Mutating an antibody Fv against a Bradyrhizobium Panacea domain protein

A proline in one of the target's helices is the landmark of this site, with a serine, a leucine and a phenylalanine of the starting antibody gathered around it. The target is an antitoxin SocA-like Panacea domain-containing protein from Bradyrhizobium. Nothing here is measured: structures and outcomes alike are predictions.

Target sequence: MVFVIEAKMNIQDACDYIIVRLTEDGGFLNVLKLHKLLYYCQAWSLAFGRGPLFPQNSFQAWVHGPLSRAVYDRFVQTKAMYSSVGLPDVRQGFDPMGLTEADRAFINSVLEVYAPLSGDQLEEMTHREEPWIEARAGVSASSATWVSSLKQRSIA

Starting Fv: VH: QVQLQQPGAELVRPGASVKLSCKASGYLGSLDRFNWFKQRPDQGLEWIGRISVFFGTPHYNQKFKDKAILTVDRSSSTAYMQLSSLTSEDSAVYYCTREVYDRETGFLLMYWGQGTSVTVSS VL: DVVMTQTPLSLPVSLGDQASISCRSSQTLVDNFGNTLLHWYLQKPGQSPKLLIYKVSDRASGVPDRFSGSGSGTDFTLKISRVEAEDLGVYFCSQSVQIPITFGGGTKLEIK

Computed backbone of the complex, before any changes:
């Protein structure tokens, strides 16, 4: 019997890869959009039955949709949610060759679908999806960021 | 200390092809990019295209899309440009450049080769 | 394509003079990060272009402070406060905000 071994990915490596990939294509990227693209990478990994792509990370249901605490903490001192993200923001020493070809192909497939949309369009999509709606249940929609883990479930 | 080596001159016949080389000192970073420029006397610099080391997908100026083919060989740290169907209009100096990300400036610094003088002569 | 227009085409000077070169772009040169990607190069005879100024006003490493860049919108200027013999050659402005990368037609700085 051959077991499919779940490929573990560091969310910061995926983050940097997305920055480098979209820079190569001339695509627009801000912090909001970055969070949404990472969320959809995780969501589709779960939908394909591969388990969480970022097993040490969960996404929280913020007013701005699903957001990674680890990525938020990385950028909070230098960027606002709508601040542009580019090559200056890539970690020193990051090399996309450090990701497997399969992991890069997976991220590329997600980007093909979602990268043409704006961060605001992606946020609005997540607001209409069950994972965010359920995580927000009973939480005030005030200006304060609500911190809660999104439930891991298939979006398909 | 980034240096690019280009051949000094190439003499070629009309209708032939030539493959110009641009060898970088040291190892290529995955995020490095190579550009190629054409300069004829009394004409400005024209950008021919760009190729990234990691992605390997070239981007061309539309004017040169059917003239030039860009490749990069990471193992030899060498970028190449092949020019095809040469005419006298292709006689020029061709520069390669290497873009290297510099964290101190936050900018992709561009390092220029010395240029290759291509002469198309019947 | 972004058109880059330089004036003058030839700029005769005496050593020690101030020199001023103008560059106009057909559109703004601001990227998504708010950087204005307008650059200045010097090309000496028989040599490749060498970067002098990047992002309008930032001097490249090793470039003397007698070189200064300024401008905004579509109008940009390179100034040389005291021209030295090693400053002679052809100056180009360039934009890198979008492909194709484009250059001005050049300004030849030469001795009267």
């Amino acid at each position: 019997m051959v077991f499919v071994i779940e490929a573990k990915m560091n969310i910061q490596d995926a983050c940097d890869y997305i920055i480098v990939r979209l820079t190569e294509d001339g695509g627009f990227l801000n912090v909001l959009k970055l969070h949404k693209l990472l969320y959809y990478c995780q969501a589709w990994s779960l939908a394909f039955g591969r388990g969480p792509l970022f097993p040490q990370n969960s996404f929280q249901a913020w007013v701005h949709g699903p957001l990674s605490r680890a990525v938020y903490d990385r950028f909070v001192q230098t960027k606002a949610m709508y601040s542009s993200v580019g090559l200056p923001d890539v970690r020193q020493g990051f090399d996309p060759m450090g990701l497997t070809e399969a992991d890069r192909a997976f991220i590329n497939s997600v980007l093909e679908v979602y990268a043409p949309l704006s961060g605001d369009q992606l946020e609005e999509m997540t607001h209409r999806e069950e994972p965010w709606i359920e995580a927000r249940a009973g939480v005030s929609a005030s200006s304060a960021t609500w911190v809660s883990s999104l439930k891991q479930r298939s979006i398909a | 200390q980034v240096q690019l080596q280009q051949p000094g001159a190439e003499l070629v016949r009309p209708g032939a092809s030539v493959k110009l080389s641009c060898k970088a000192s040291g190892y290529l970073g995955s995020l490095d990019r190579f550009n190629w420029f054409k300069q004829r006397p009394d004409q400005g610099l024209e950008w021919i295209g760009r190729i990234s080391v990691f992605f390997g997908t070239p981007h061309y100026n539309q004017k040169f899309k059917d003239k030039a083919i860009l490749t990069v060989d990471r193992s030899s740290s060498t970028a190449y440009m092949q020019l095809s169907s040469l005419t006298s209009e292709d006689s020029a100096v061709y520069y390669c450049t290497r873009e290297v990300y510099d964290r101190e400036t936050g900018f992709l610094l561009m390092y220029w080769g010395q240029g290759t003088s291509v002469t198309v002569s019947s | 394509d972004v058109v880059m227009t330089q004036t003058p085409l030839s700029l005769p000077v005496s050593l020690g003079d101030q020199a001023s070169i103008s560059c106009r772009s057909s559109q703004t040169l601001v990227d998504n990060f708010g950087n204005t990607l307008l650059h200045w190069y010097l090309q000496k005879p028989g040599q490749s272009p060498k970067l002098l100024i990047y992002k309008v006003s930032d001097r490249a490493s090793g470039v003397p402070d007698r070189f200064s860049g300024s401008g905004s919108g579509t109008d940009f200027t390179l100034k040389i406060s005291r021209v030295e013999a090693e400053d002679l050659g052809v100056y180009f402005c360039s934009q890198s905000v979008q492909i194709p990368i484009t250059f001005g037609g050049g300004t030849k700085l030469e001795i009267k």

HC and LC mark the antibody's heavy and light chains, and residues without a prefix belong to the target. Numbering runs sequentially along each chain and follows no antibody scheme.

The first mutant has tyrosine in place of HC Phe54, and it is predicted to bind far worse than its parent, the best design so far. This CDR-H2 phenylalanine lies against the landmark Pro96, along with Met97 and Arg104. Tyrosine adds only a hydroxyl, but the mutant cannot be placed reliably on the target, so the cause stays open.

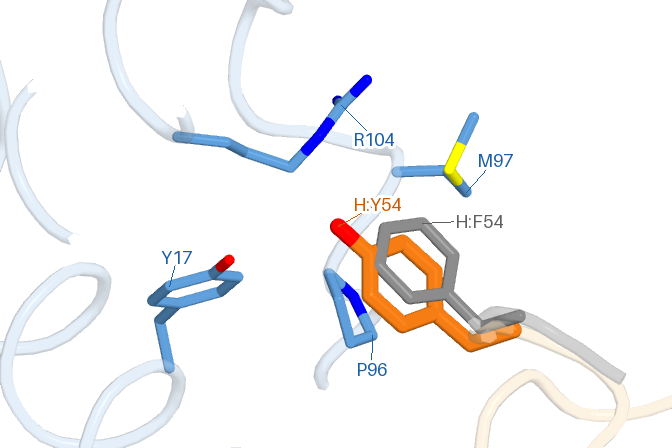
Tyrosine (orange) in place of HC Phe54 (gray), with the target's Tyr17, Pro96, Met97 and Arg104 in blue. Throughout, dashed lines are the polar contacts of just the one model drawn; the description keeps to bonds found in a majority of the models.

With tyrosine in place of HC Phe55, computed binding goes down sharply. The parent's ring rests on a helix, across Val20, Arg21 and Glu24. Burying a hydroxyl there may be costly, though the mutant's pose is too uncertain to confirm it.

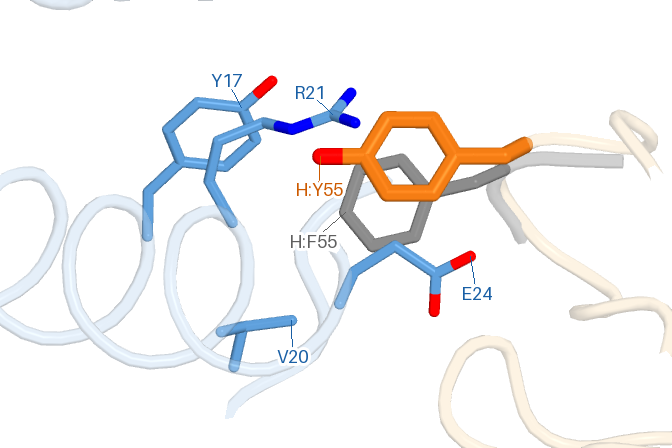
Tyrosine in place of HC Phe55, laid onto the parent's pose beside Tyr17, Val20, Arg21 and Glu24.

Glycine in place of LC Asn32 scores far below the parent. In CDR-L1, the asparagine touches Phe28 while its backbone hydrogen-bonds to Ser84. No trustworthy pose emerges for the mutant, but glycine removes the side chain and plausibly loosens the loop.

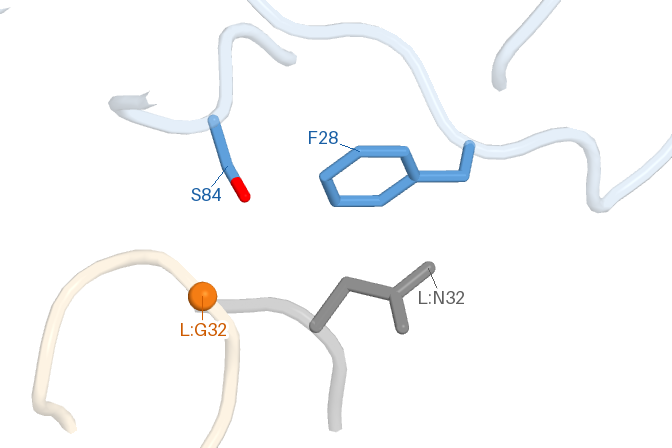
Glycine in place of LC Asn32, near Phe28 and Ser84.

Glutamine in place of HC Gly106, together with asparagine in place of HC Leu108, comes out ahead in the prediction. Within CDR-H3, the glutamine settles against Pro88, which glycine only grazes. The asparagine gives up the leucine's contact with Leu87, but HC Phe107 takes that over. LC Phe33 also reaches Pro88, while LC Asn32 loses both its contacts. Better coverage of Pro88 may explain the gain, although neither mutation can be credited alone. Both pass into the new parent.

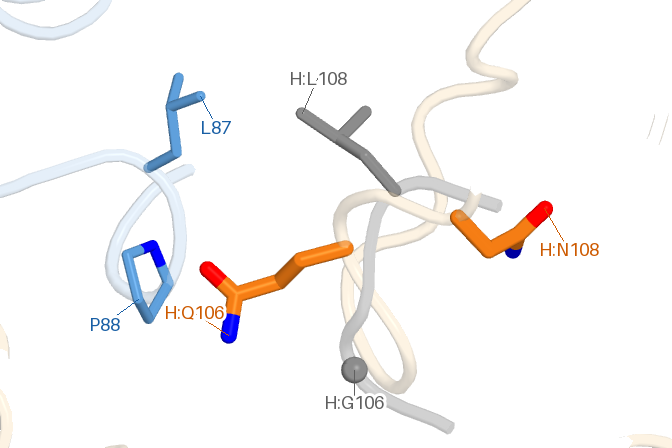
Glutamine in place of HC Gly106 and asparagine in place of HC Leu108 near Leu87 and Pro88, with the old binder laid onto the new pose.

A mutant with leucine in place of HC Phe54 and tyrosine in place of HC Thr57 ranks worse. Leucine keeps Pro96 and Met97 but falls short of Arg104, and the tyrosine merely trades a faint touch on Glu24 for one on Arg21. HC Tyr101 also loses a hydrogen bond to the Leu87 backbone. Aromatic rings stack well against arginine, so the missing ring is a reasonable suspect, though the pair cannot be separated.

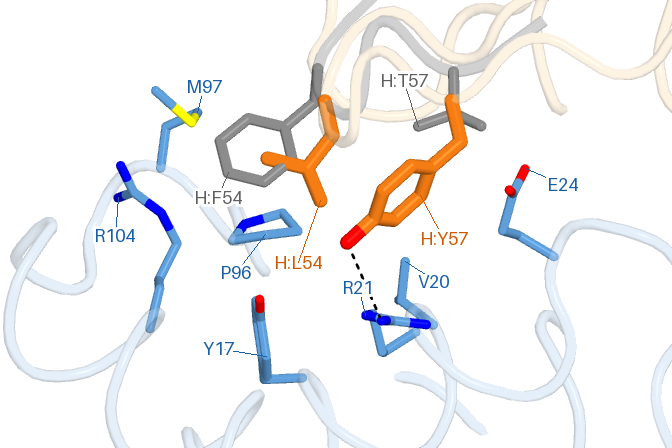
Leucine in place of HC Phe54 and tyrosine in place of HC Thr57, among target residues including Arg21, Glu24, Pro96, Met97 and Arg104.

Isoleucine in place of LC Phe33 is predicted to bind worse. The phenylalanine spans Ser84, Val85, Gly86 and Pro88, whereas isoleucine holds only Pro88. Hydrophobicity alone seems insufficient, probably because a branched side chain cannot lie along this loop as a flat ring does.

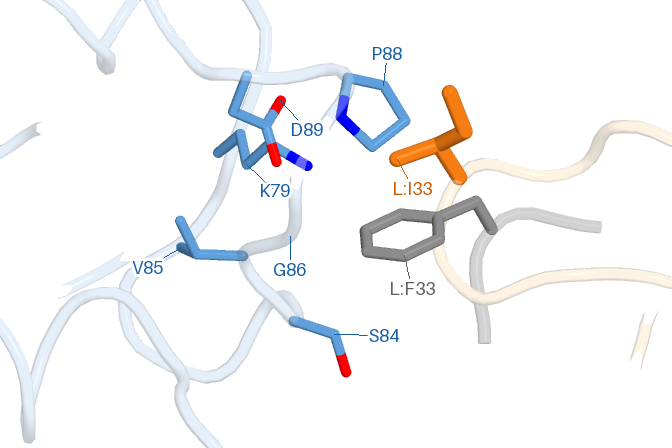
Isoleucine in place of LC Phe33, beside Ser84, Val85, Gly86 and Pro88.

Tyrosine in place of HC Gln106 leaves computed binding about level. The position loses its hold on Pro88, and the HC Tyr101 hydrogen bond and HC Phe107 contact at Leu87 go too. A new hydrogen bond from HC Arg103 to the Arg91 backbone may compensate. The parent keeps glutamine.

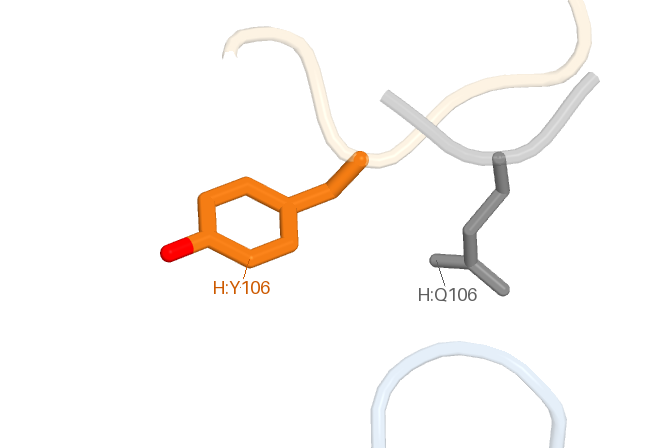
Tyrosine in place of HC Gln106, with the old binder laid onto the new pose.

With arginine in place of HC Leu109, computed binding goes up. Neither side chain makes lasting contact with the target. Nearby, HC Tyr101 gains packing against Pro88 and loses its hydrogen bond to the Leu87 backbone, while HC Phe107 leaves Leu87. The effect looks indirect, perhaps through the shape of CDR-H3. The arginine is carried forward.

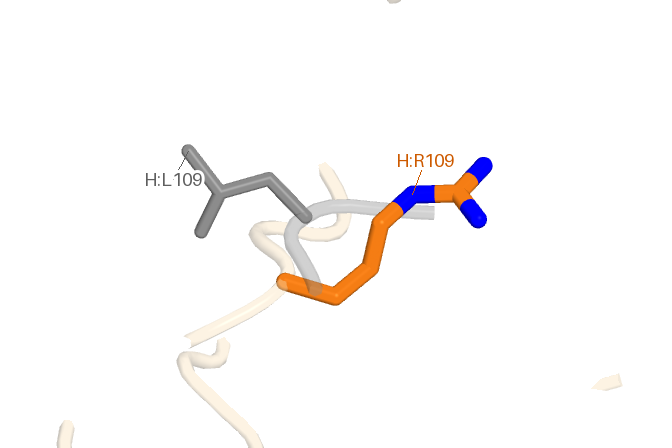
Arginine in place of HC Leu109.

Asparagine in place of LC Asp58 ranks about even with the parent and is not kept. This CDR-L2 position has no stable target contact either way, which fits its charge mattering little.

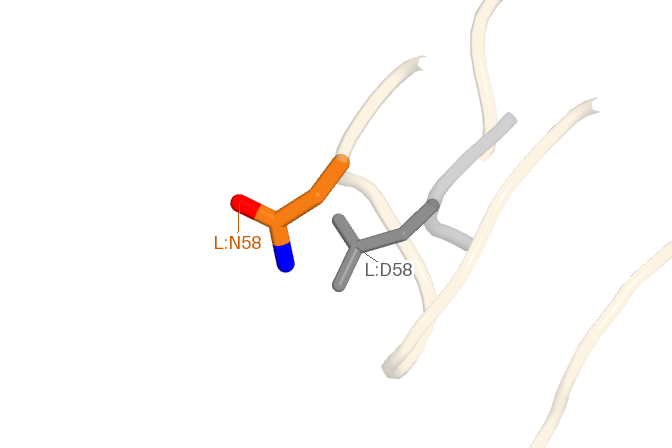
Asparagine in place of LC Asp58.

Valine in place of HC Thr57 makes no real difference to the prediction. The two similarly shaped side chains both just brush Glu24, so the hydroxyl appears to contribute little. Threonine stays.

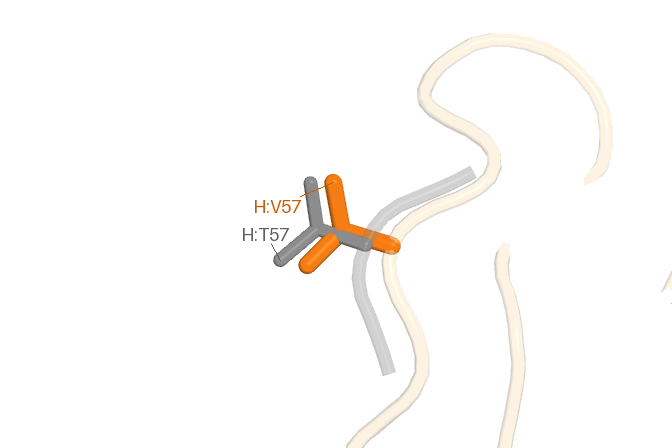
Valine in place of HC Thr57.

The mutant with asparagine in place of LC Asp31 scores about the same as the parent. Neither residue engages the target. Elsewhere, HC Arg33 gains a hydrogen bond to the Glu24 backbone and HC His59 meets Asp25, while HC Gln106 slips off Pro88. These shifts may cancel, and the parent is unchanged.

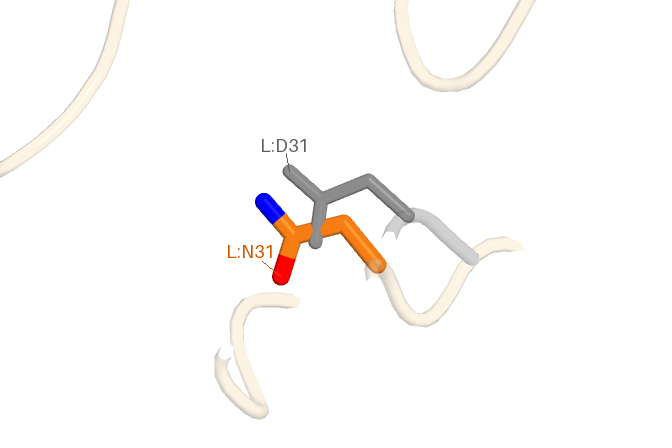
Asparagine in place of LC Asp31.

Aspartate in place of LC Phe33 comes out far behind in the prediction. It forms a salt bridge with Lys79 and a hydrogen bond to Ser84, but gives up the ring's broad packing and puts a negative charge near Asp89. HC Gln106 also loses Pro88, though HC Arg103 gains a hydrogen bond to that residue's backbone. The new polar contacts apparently cannot pay for the lost surface and the likely repulsion.

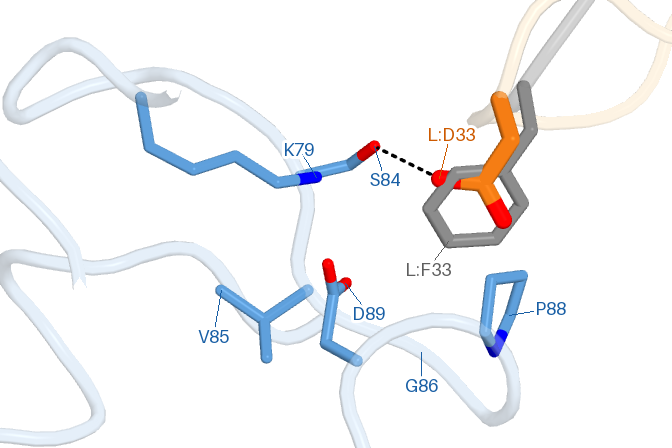
Aspartate in place of LC Phe33, with Lys79, Ser84, Pro88 and Asp89 around it.

Threonine in place of HC Pro58 is predicted to bind better. The position makes no steady contact before or after, yet its CDR-H2 neighbors gain some: HC Ser52 meets Glu24, and HC Phe55 extends to Pro96. LC Asn32 also comes to rest on Ser84. Proline restricts the backbone, so replacing it may let the loop seat more closely. This mutant becomes the parent.

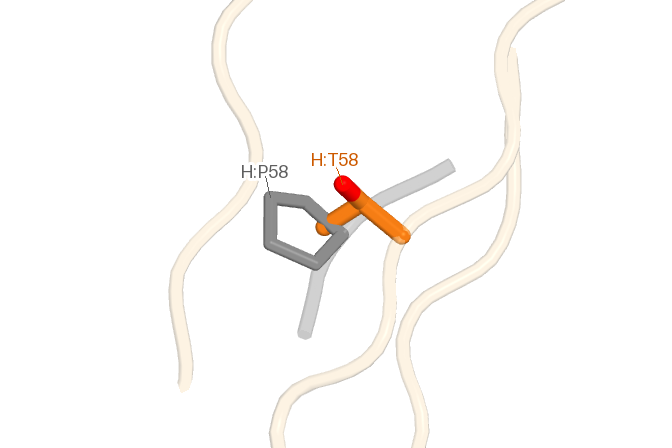
Threonine in place of HC Pro58.

Tyrosine in place of HC Phe54, now paired with tryptophan in place of HC Asn108, scores below the parent. The tyrosine retains Pro96, Met97 and Arg104 and adds a hydrogen bond to Arg104, while tryptophan covers Leu87. HC His59 picks up Asp25 as well. However, HC Arg33 exchanges its Glu24 salt bridge for a hydrogen bond to the backbone, HC Ser52 leaves Glu24, and HC Phe55 leaves Pro96. Tyrosine can therefore fit in this setting, but the losses seem to outweigh the gains, and either mutation could be responsible.

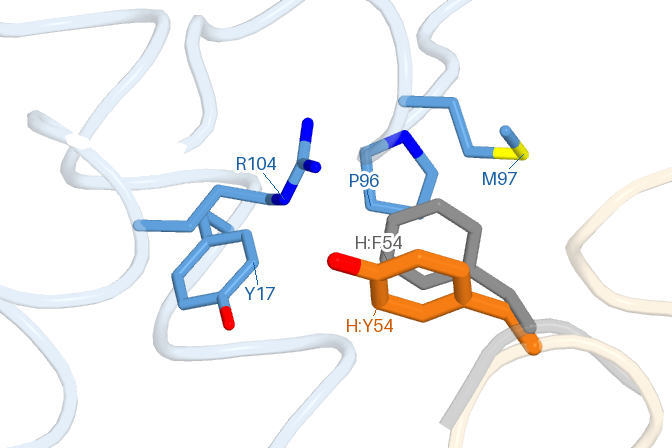
Tyrosine in place of HC Phe54, next to Tyr17, Pro96, Met97 and Arg104.

With serine in place of LC Phe33, the design ranks worse. Serine only skims Pro88 and no longer covers Ser84, Val85 or Gly86. The contacts of HC Phe55 with Pro96, HC Gln106 with Pro88 and LC Asn32 with Ser84 also disappear, suggesting that the ring helps steady the wider interface.

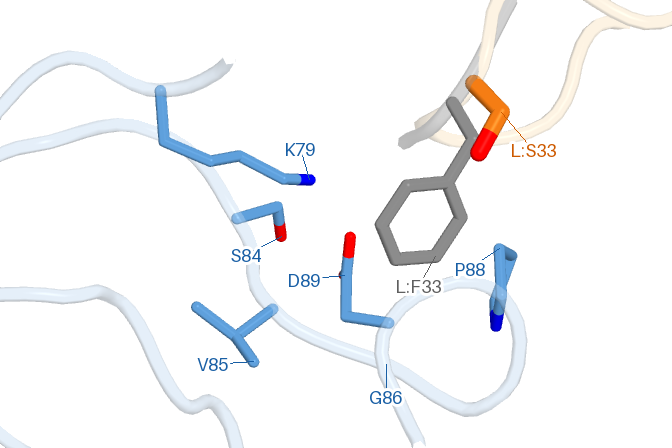
Serine in place of LC Phe33, facing Ser84, Val85, Gly86 and Pro88.

Phenylalanine in place of HC Ser30, combined with aspartate in place of HC Arg103, sends computed binding down steeply. The new CDR-H1 ring touches Val20, Phe94 and Pro96 but sacrifices serine's hydrogen bond to Asp95. Aspartate hardly reaches Gln92 and cannot donate arginine's hydrogen bonds to the backbone of Pro88 and Val90. HC Leu31 and HC Phe55 both lose Pro96, possibly crowded out by the ring, and HC Tyr101 loses Pro88. Each mutation's share of the damage is unknown.

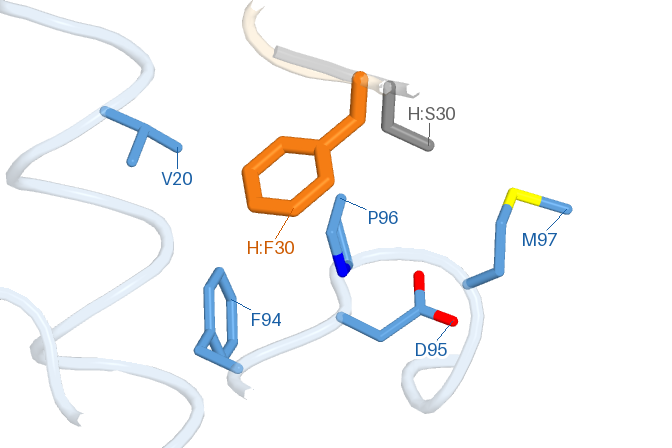
Phenylalanine in place of HC Ser30, among Val20, Phe94, Asp95, Pro96 and Met97.

A mutant carrying aspartate in place of HC Phe55 and tyrosine in place of HC His59 comes out behind in the prediction. A salt bridge to Arg21 replaces the ring's packing across Tyr17, Val20, Arg21, Glu24 and Pro96. The new tyrosine lies against Glu24 and hydrogen-bonds to it, but HC Arg33 and HC Ser52 trade their salt bridge and packing there for hydrogen bonds. Lost aromatic coverage is a plausible cause, though the mutations are not tested separately.

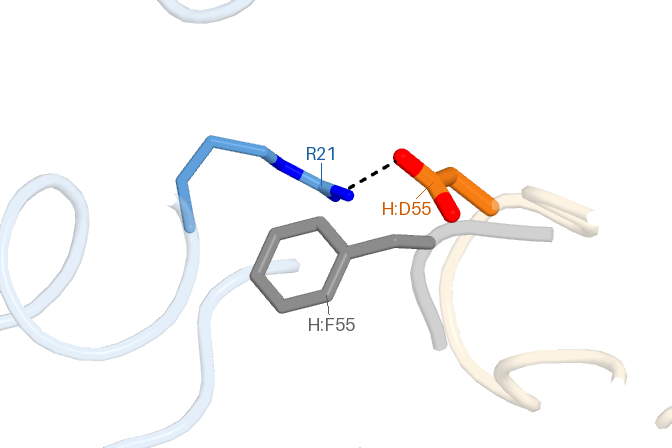
Aspartate in place of HC Phe55 near Arg21, with the old binder laid onto the new pose.

The best design overall has threonine in place of HC Pro58, glutamine in place of HC Gly106, asparagine in place of HC Leu108 and arginine in place of HC Leu109, with the light chain unchanged. It is predicted to bind far better than the starting Fv, and its interface is modelled with confidence.

Final Fv: VH: QVQLQQPGAELVRPGASVKLSCKASGYLGSLDRFNWFKQRPDQGLEWIGRISVFFGTTHYNQKFKDKAILTVDRSSSTAYMQLSSLTSEDSAVYYCTREVYDRETQFNRMYWGQGTSVTVSS VL: DVVMTQTPLSLPVSLGDQASISCRSSQTLVDNFGNTLLHWYLQKPGQSPKLLIYKVSDRASGVPDRFSGSGSGTDFTLKISRVEAEDLGVYFCSQSVQIPITFGGGTKLEIK

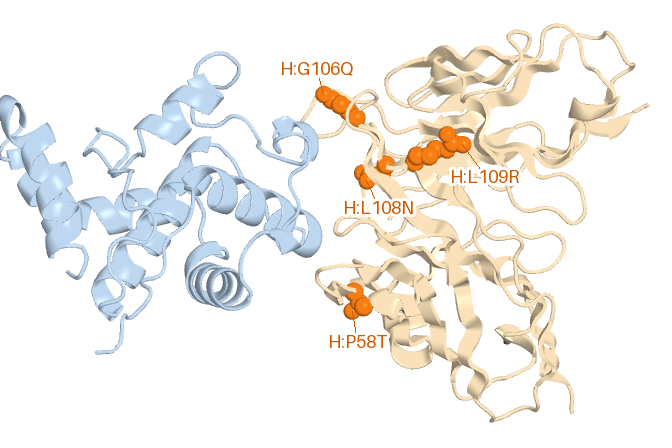
The final complex, with the target in pale blue, the binder in pale orange and the side chains that differ from the start as orange spheres.

For this target, the predictions favor three phenylalanines: HC Phe54 over Pro96, Met97 and Arg104, HC Phe55 along the helix from Tyr17 to Glu24, and LC Phe33 across Ser84, Val85, Gly86 and Pro88. HC Leu31 adds nonpolar cover at Val20 and Pro96, and HC Tyr101 does so at Leu87 and Pro88. HC Gln106 also meets Pro88, although tyrosine there ranks about equally.

Around these, the favored design keeps a small hydrogen-bonding residue at HC Ser30 for Asp95, a positive charge at HC Arg33 for Glu24, a long donor at HC Arg103 for the target's backbone, and asparagine over glycine at LC Asn32. Positions outside the contact surface count too, with HC Thr58 and HC Arg109 each raising computed binding. The predictions argue against replacing any of the three rings, even with tyrosine, and against trading their broad packing for a salt bridge.